# Substitutions in a minibinder against L-threonylcarbamoyladenylate synthase

The target is L-threonylcarbamoyladenylate synthase from an unclassified Mycoplasmatota bacterium.

Target sequence: MMYEGDLIILPTDTVYGLAAKLYDEKALDKIYKIKGKKQSKQIPVLISSVDQLKDICIMSKFSLELMKKYWPGALTMVLKTTPEYFEKTKEETLAVRMPKHPVALKLLDTYGPLKVTSLTDEEGKPIESIRLIEKNFKAKVKDIYPQGHIPKSDISSTVIDLTSRSIKLIRKGEITLEDIEAFKDSLKR

Starting binder: MDFSEFDKFIYEQFRRDIKFAKRNPSPELIKYFLDSLSDEDFEFFDGSDFRWLKKIFNRFKRRR

Predicted structure:
Amino acid sequence: MMYEGDLIILPTDTVYGLAAKLYDEKALDKIYKIKGKKQSKQIPVLISSVDQLKDICIMSKFSLELMKKYWPGALTMVLKTTPEYFEKTKEETLAVRMPKHPVALKLLDTYGPLKVTSLTDEEGKPIESIRLIEKNFKAKVKDIYPQGHIPKSDISSTVIDLTSRSIKLIRKGEITLEDIEAFKDSLKR
Amino acid sequence: MDFSEFDKFIYEQFRRDIKFAKRNPSPELIKYFLDSLSDEDFEFFDGSDFRWLKKIFNRFKRRR
Repeated sequence: MMYEGDLIILPTDTVYGLAAKLYDEKALDKIYKIKGKKQSKQIPVLISSVDQLKDICIMSKFSLELMKKYWPGALTMVLKTTPEYFEKTKEETLAVRMPKHPVALKLLDTYGPLKVTSLTDEEGKPIESIRLIEKNFKAKVKDIYPQGHIPKSDISSTVIDLTSRSIKLIRKGEITLEDIEAFKDSLKR
Repeated sequence: MDFSEFDKFIYEQFRRDIKFAKRNPSPELIKYFLDSLSDEDFEFFDGSDFRWLKKIFNRFKRRR
């Protein structure tokens, strides 16, 4: 059970992540202290089901179809936030993804949506050694959920921005903008 | 009225969001809500929601 200020470390399909509950400002402040200037201001939200987004992000028929086609998987979507989420956080957009990792999905089922940032060393490289993670972070987090060595992924996470009328490619990945535009055209039938 | 599964999901999302905006009206929140609406969202308005939105939109135009 995660209480206010708690952090956990969990595996994902790419790297180990440092995770906080969605509205937990105390835990989020700890992430910024741990990561320092290396942490961008935007921390992605991971989910285990689309229902977890309904109070957080504004979804369209198209974004729901994308979720059905590509999630769990290597597609990150930047979506506008709901009026209630915006009022609570002043965040106008969120990057969201349903990760393709069974341990991550189980934790997200248990705890709900989490803000998850990559766990990196001083040079910005992913920390792959669970021994180093336990040694360096055991006293800083509530729990560490090991998977051993994170397997190399041939799938790069594609990031698209759906907050405007056109689809904007933010980060290139295995799923291409051409794939996504072709899928959109197929739904117009 | 009969909606597809996704249309029902979007309709419920819209109703929840407009209810929240009605209960918590501020210029900032109302502007954010209106700026977040797409052309597709107008398919889910009923008459009272549309009248309320039109009234609020005109009020904010006058303040300029």

Nothing here was measured in an experiment; all structures and binding effects are computational predictions.

## Round 1: Y32W/E40M

Binder Tyr32, in helix 2, hydrogen-bonds to target Thr81 and the Glu92 backbone while resting against Pro83 and Phe86. Binder Glu40, in helix 3, has no lasting contact. The Y32W/E40M variant is predicted to lose affinity, so the starting design remains the current lead. It has no reliable placement on the target. Tryptophan may be too bulky to reproduce the tyrosine's hydrogen bonds, though E40M could also contribute.

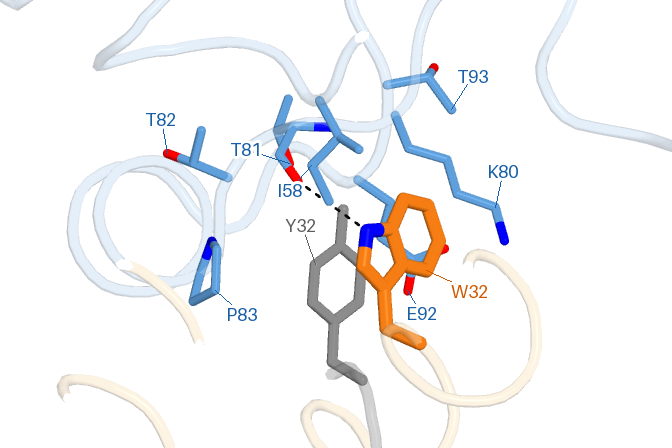
Y32W near target Thr81, Pro83 and Glu92, with the old side chain in gray, the new one in orange and target residues in blue. The close-ups each come from a single predicted structure, whose polar contacts are dashed; the text follows the consensus of the predictions, so the two can differ.

## Round 2: D17Q

Binder Asp17, in helix 1, lies against target Pro83. The model indicates greatly improved binding for D17Q, which becomes the current lead. Gln17 keeps that contact, adds target Thr82, and hydrogen-bonds to Asp55 and the Glu84 backbone. A longer, neutral amide probably suits this acidic neighborhood because it can donate hydrogen bonds where aspartate would be repelled.

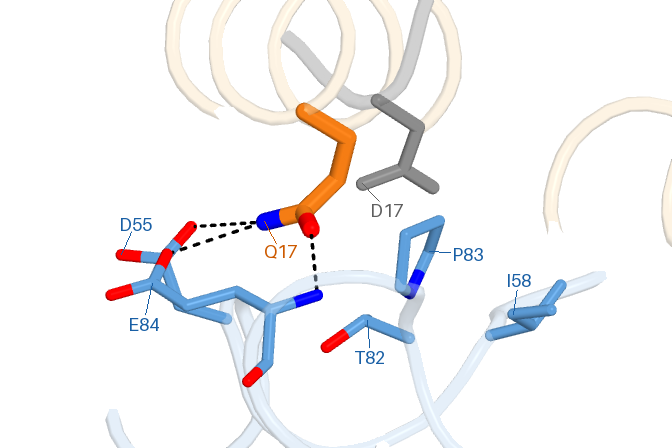
D17Q among target Asp55, Thr82, Pro83 and Glu84.

## Round 3: F20N

Binder Phe20, further along helix 1, leans on target Glu84 and Glu87. Predicted binding by F20N falls far behind that of the current lead, and the substitution is dropped. No dependable complex emerges. The ring probably covers the nonpolar stems of these glutamates, which a small, polar asparagine cannot do.

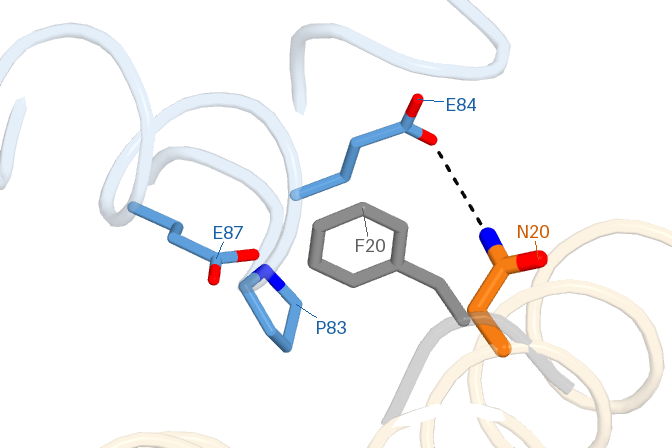
F20N beside target Pro83, Glu84 and Glu87.

## Round 4: F9Y/Q17K/F33M/S36D

Binder Phe9 sits among target Asp51, Lys54, Met59 and Leu64, and Gln17 links Asp55 to Glu84. In binder helix 2, Phe33 meets target Pro83 and Ser36 grazes Ile58 and Lys80. This variant is expected to lose much of its affinity and is discarded. Its position on the target is uncertain, so no single cause can be identified, although it gives up the glutamine favored in round 2.

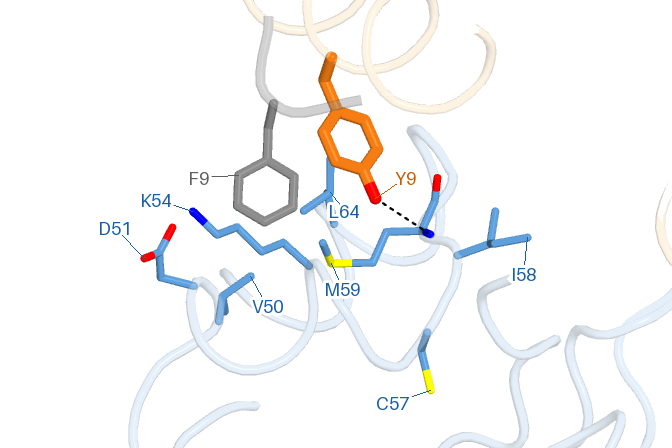
F9Y near target Asp51, Lys54, Met59 and Leu64.

## Round 5: F6M/F9L/E28D/L29F

Binder Phe6 covers target Leu64, Glu65 and Lys68, with Phe9 nearby against Met59 and Leu64. Binder Glu28 touches target Phe86 and pairs with Lys90 but lies near the like-charged Glu87, while binder Leu29 meets Pro83. Modelled binding is severely impaired, and the current lead stays.

Met6 preserves its contacts and Phe29 adds target Glu87, but Leu9 only skims the surface and Asp28 disengages. The shorter side chains at 9 and 28 are plausible causes, though neither is tested alone.

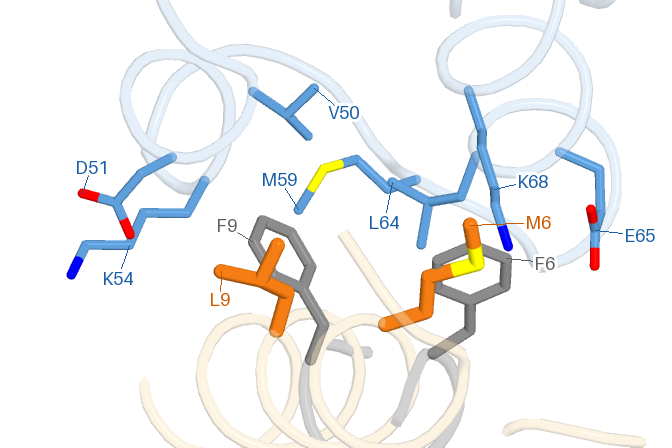
F6M and F9L facing target Met59, Leu64, Glu65 and Lys68.

## Round 6: F6Y/F9Y/Q17R/F33A

Binder Phe6 and Phe9 share target Leu64, while Gln17 and Phe33 share Pro83. Computed binding by this variant trails the current lead by a wide margin, and it is set aside. The model cannot place it with confidence. Adding hydroxyls near the leucine while reducing cover on the proline may weaken both nonpolar patches, and the loss of Gln17 may add to the cost.

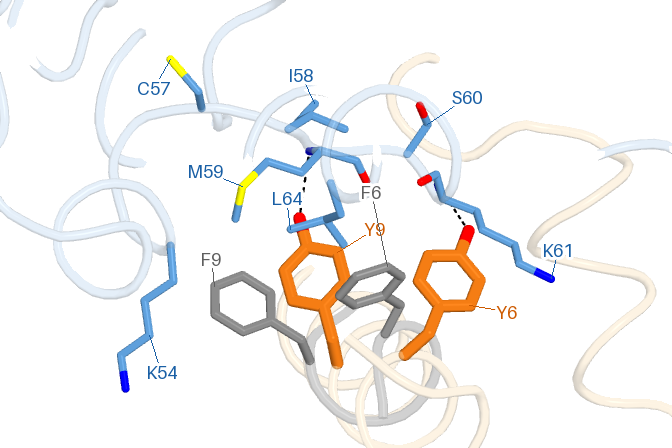
F6Y and F9Y near target Met59, Lys61 and Leu64.

## Round 7: F3E/F6I/E28K/I56M

Binder Phe3 and Ile56, in helices 1 and 4, make no stable target contact. Binder Phe6 lies over target Leu64, Glu65 and Lys68, and Glu28 sits by Phe86, Glu87 and Lys90. The variant is predicted to gain affinity, and all four substitutions enter the current lead.

Ile6 contacts target Lys61, Leu64 and Glu65, Lys28 brushes Phe86, and Glu3 and Met56 stay out of the interface. Elsewhere, binder Phe14 reaches target Ile58, Phe44 reaches Lys61, and the Ser36 backbone hydrogen-bonds to Lys80. Closer seating or relief of the repulsion from target Glu87 may help, but the credit cannot be divided.

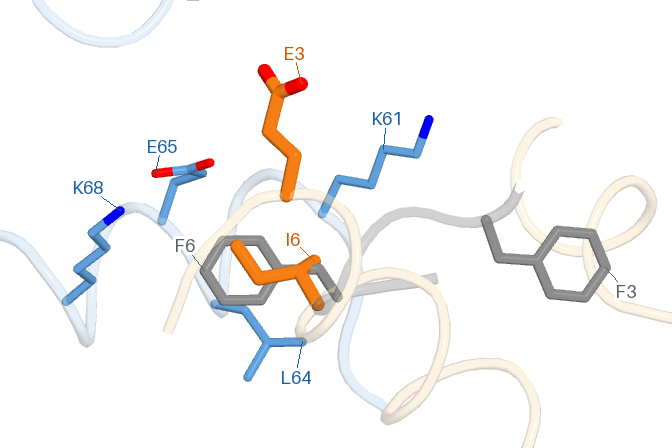
F3E and F6I with target Lys61, Leu64, Glu65 and Lys68.

## Round 8: D7I/F33S

Binder Asp7 forms a salt bridge with target Lys61, and Phe33 rests on Pro83. The model points to much weaker binding, so neither substitution is kept. Ile7 loses contact and Ser33 scarcely reaches the proline. Binder Glu3 picks up the salt bridge, which makes the lost aromatic cover a reasonable suspect, although the pair is not separated.

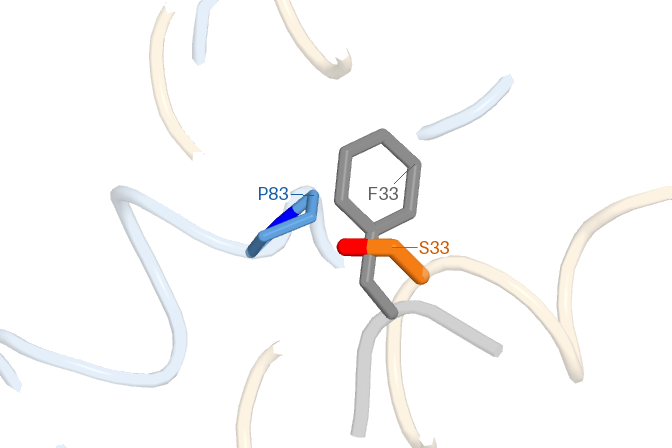
F33S opposite target Pro83.

## Round 9: Q17F/Y32F

Binder Gln17 hydrogen-bonds to the target's Glu84 backbone, and Tyr32 to Thr81 and the Glu92 backbone. Predicted binding by Q17F/Y32F lags far behind the current lead, which stands. The binder shifts, leaving Phe17 with slight contact to target Pro83 and Phe32 against Ile58, Lys80 and Glu92. Neither new side chain can donate a hydrogen bond, so the original arrangement probably loses its polar anchors.

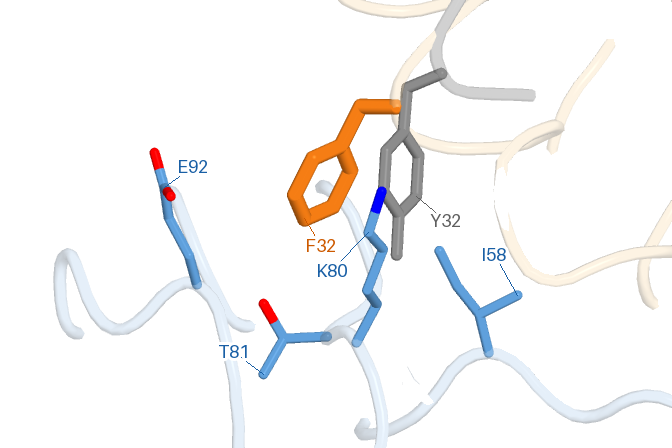
Y32F near target Ile58, Lys80, Thr81 and Glu92, with the old binder laid onto the new pose.

## Round 10: F9Y/R16K/F20M/E43L

Binder Phe9 contacts target Val50, Lys54, Met59 and Leu64, and Phe20 covers Glu84 and Glu87. Binder Arg16 and Glu43 form salt bridges with target Asp55 and Lys61, respectively. This variant is expected to suffer a large loss of affinity and is rejected. No trustworthy binding geometry results. F9Y again accompanies a steep decline, suggesting that a hydroxyl fits poorly there, but other substitutions are always present.

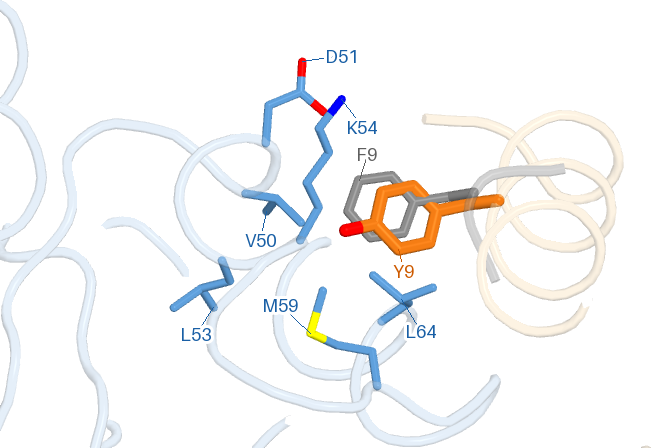
F9Y among target Val50, Lys54, Met59 and Leu64.

## Round 11: I6F/I10D/Q17M/L29W

Binder Ile6 and Ile10 both lie against target Lys61 and Leu64, while Gln17 and Leu29 meet Pro83. Modelled binding is sharply reduced, leaving the current lead unchanged. The model finds no convincing complex. Asp10 would bring a charge against a nonpolar patch, and Met17 cannot make the glutamine's hydrogen bond; either could matter.

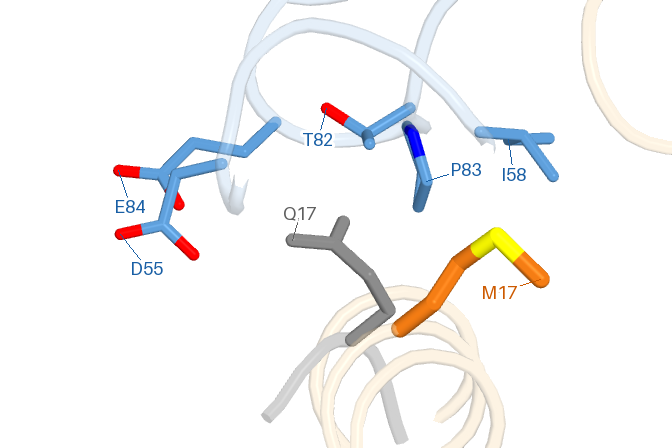
Q17M near target Asp55, Thr82, Pro83 and Glu84.

## Round 12: S36A

Binder Ser36 hydrogen-bonds through its backbone to target Lys80. Computed binding by S36A falls short of the current lead, so serine stays. Ala36 only brushes target Ile58 and Lys80, and the hydrogen bond is gone. Alanine has the same backbone atoms, so the effect is probably indirect, perhaps a small change in how helix 2 sits.

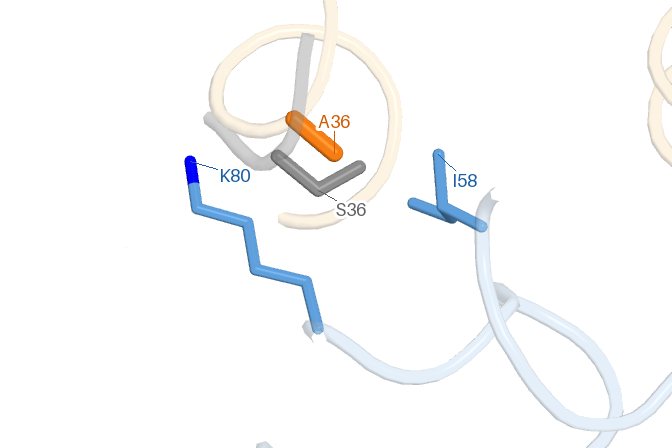
S36A beside target Ile58 and Lys80.

## Round 13: I10S

Binder Ile10 fits against target Ser60, Lys61 and Leu64. The I10S variant is predicted to lose a great deal of affinity and is not retained. Ser10 makes only glancing contact with target Met59, and binder Phe14, Ser36 and Phe44 also lose interactions. Nonpolar bulk here seems to seat the binder as a whole.

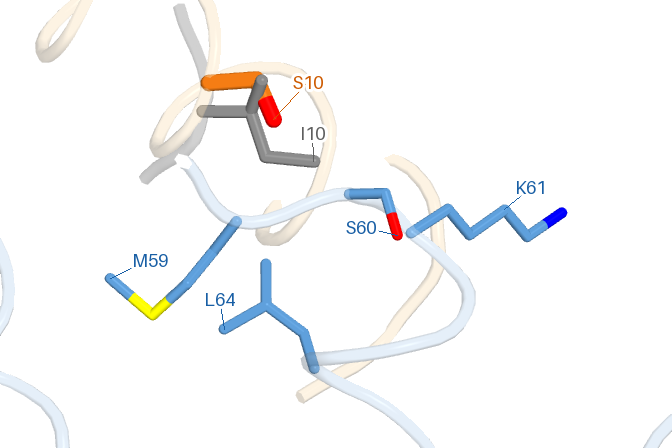
I10S facing target Met59, Ser60, Lys61 and Leu64.

## Round 14: Y32R/S36A

Binder Tyr32 bonds to target Thr81 and Glu92 while touching Pro83 and Phe86, and the Ser36 backbone bonds to Lys80. The model reports heavily impaired binding, and the current lead is kept. Arg32 preserves the hydrogen bonds but loses target Pro83, while Ala36 touches Ile58 instead of Lys80. The decline exceeds that of S36A alone, suggesting that a flexible, charged arginine replaces the ring poorly.

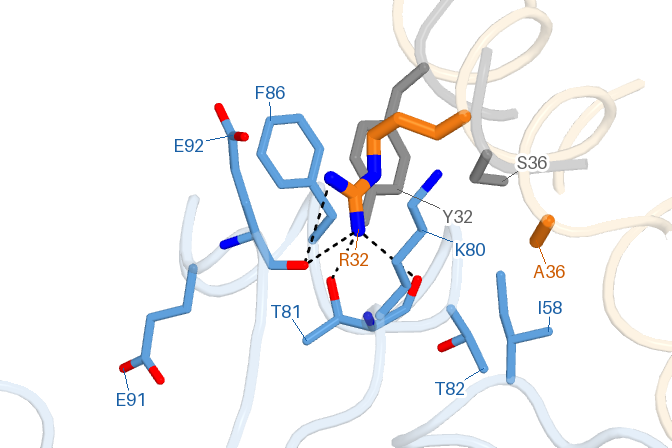
Y32R and S36A near target Ile58, Lys80, Thr81, Phe86 and Glu92.

## Round 15: Y32H

Binder Tyr32 combines hydrogen bonds to target Thr81 and Glu92 with contacts to Pro83 and Phe86. Predicted binding by Y32H resembles that of the current lead, and tyrosine is retained. His32 still bonds to target Thr81 and rests against Phe86 and Glu92, although the Pro83 contact and Glu92 hydrogen bond disappear. A modestly sized ring that can bond to Thr81 appears to be enough.

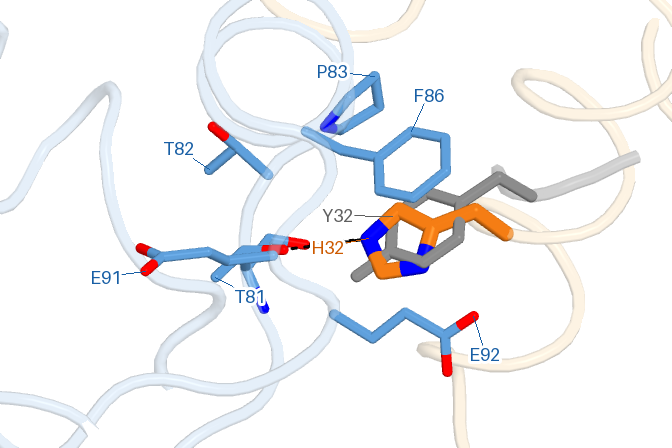
Y32H among target Thr81, Pro83, Phe86 and Glu92.

## Round 16: E3D/I10N/F20Y/F33Y

Binder Glu3 has no persistent contact, Ile10 meets target Ser60, Lys61 and Leu64, Phe20 covers Glu84 and Glu87, and Phe33 touches Pro83. The variant is expected to bind far more weakly and is dropped.

Both tyrosines preserve their contacts, and Tyr20 adds a hydrogen bond to target Glu87. However, Asp3 approaches the like-charged target Glu65, and Asn10 hardly reaches the surface. By analogy with I10S, the polar residue at 10 is the likeliest cause.

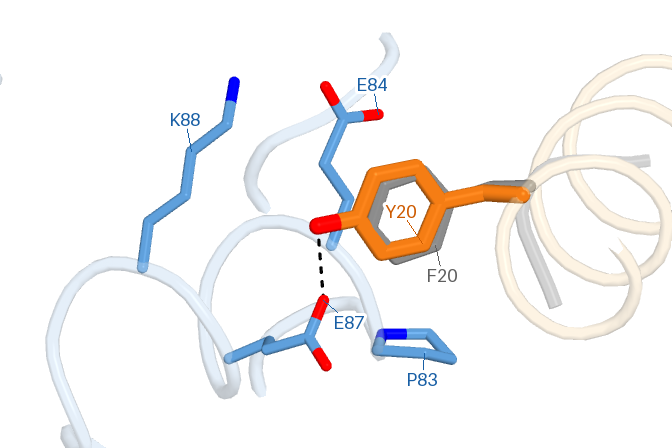
F20Y beside target Pro83, Glu84 and Glu87.

## Round 17: M1Y/E3M/I10L/E43R

The backbone of binder Met1 hydrogen-bonds to target Lys68, and Glu3 makes no lasting contact. Binder Ile10 touches target Ser60, Lys61 and Leu64, and Glu43 pairs with Lys61. Modelled binding is impaired, so the current lead holds.

Leu10 keeps the isoleucine's contacts and adds target Met59, but Tyr1, Met3 and Arg43 are unengaged. Binder Asp7 also loses its salt bridge to target Lys61. Losing both acidic partners of that lysine may account for the decline.

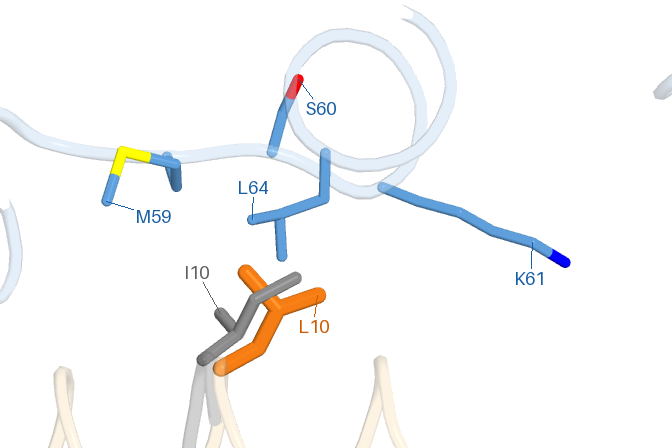
I10L against target Met59, Ser60, Lys61 and Leu64.

## Round 18: D39E/F45I

Binder Asp39, in helix 3, paired with target Arg165 in the starting design but has no stable contact in the current lead. Binder Phe45, in a loop, also lacks one. Computed binding by D39E/F45I surpasses that of the current lead, and both substitutions are carried forward. Glu39 forms a salt bridge with target Arg165, while Ile45 stays clear of the target. Glutamate's extra reach is a likely explanation, though an indirect effect of F45I remains possible.

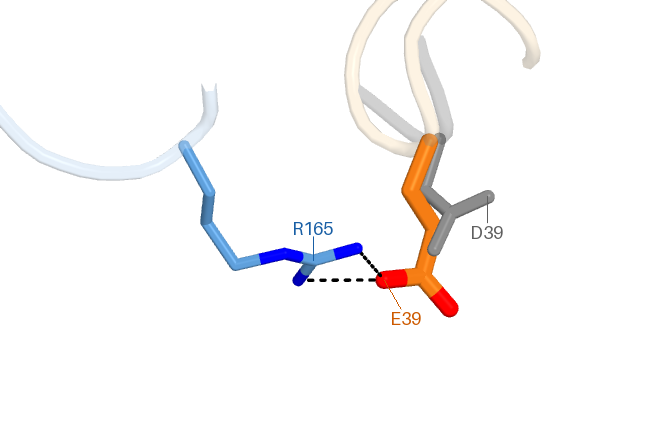
D39E opposite target Arg165.

## The best design overall

The best design carries F3E/F6I/D17Q/E28K/D39E/F45I/I56M. Its interface is modelled with confidence, and its predicted binding is far better than that of the starting design.

Final binder: MDESEIDKFIYEQFRRQIKFAKRNPSPKLIKYFLDSLSEEDFEFIDGSDFRWLKKMFNRFKRRR

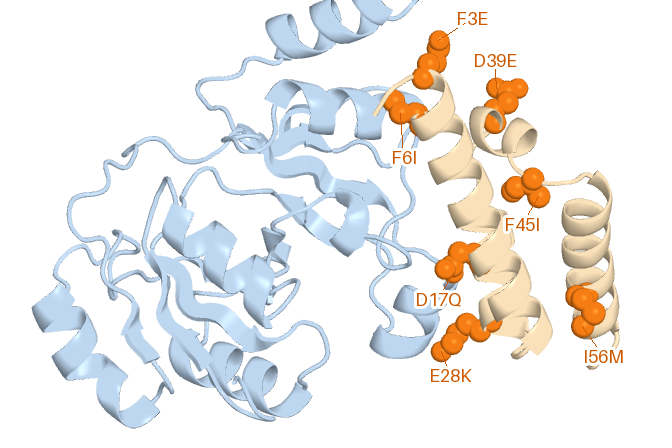
The whole final complex, with the target in pale blue, the binder in pale orange and side chains that differ from the start as orange spheres.

## What this target wants from a binder

The predictions favor nonpolar side chains along binder helix 1, against the target's Met59 to Leu64 stretch: isoleucine at 6, phenylalanine at 9 and isoleucine at 10. Across the acidic patch, they favor glutamine at binder position 17, bonding to target Asp55 and Glu84, supported by Arg16 and the ring of Phe20.

In helix 2, they favor tyrosine or histidine at 32 to bond with target Thr81, Leu29 and Phe33 over target Pro83, and serine at 36. The best design also places acids at binder positions 7 and 43 for target Lys61, and glutamate at 39 for target Arg165, although these are never tested singly.

The clearest things to avoid, according to the predictions, are small polar residues at binder positions 10 and 20, aspartate at 17 and alanine at 36. Tyrosine at 9, small residues at 33, and tryptophan, phenylalanine or arginine at 32 also look unfavorable, but that evidence comes only from combined substitutions.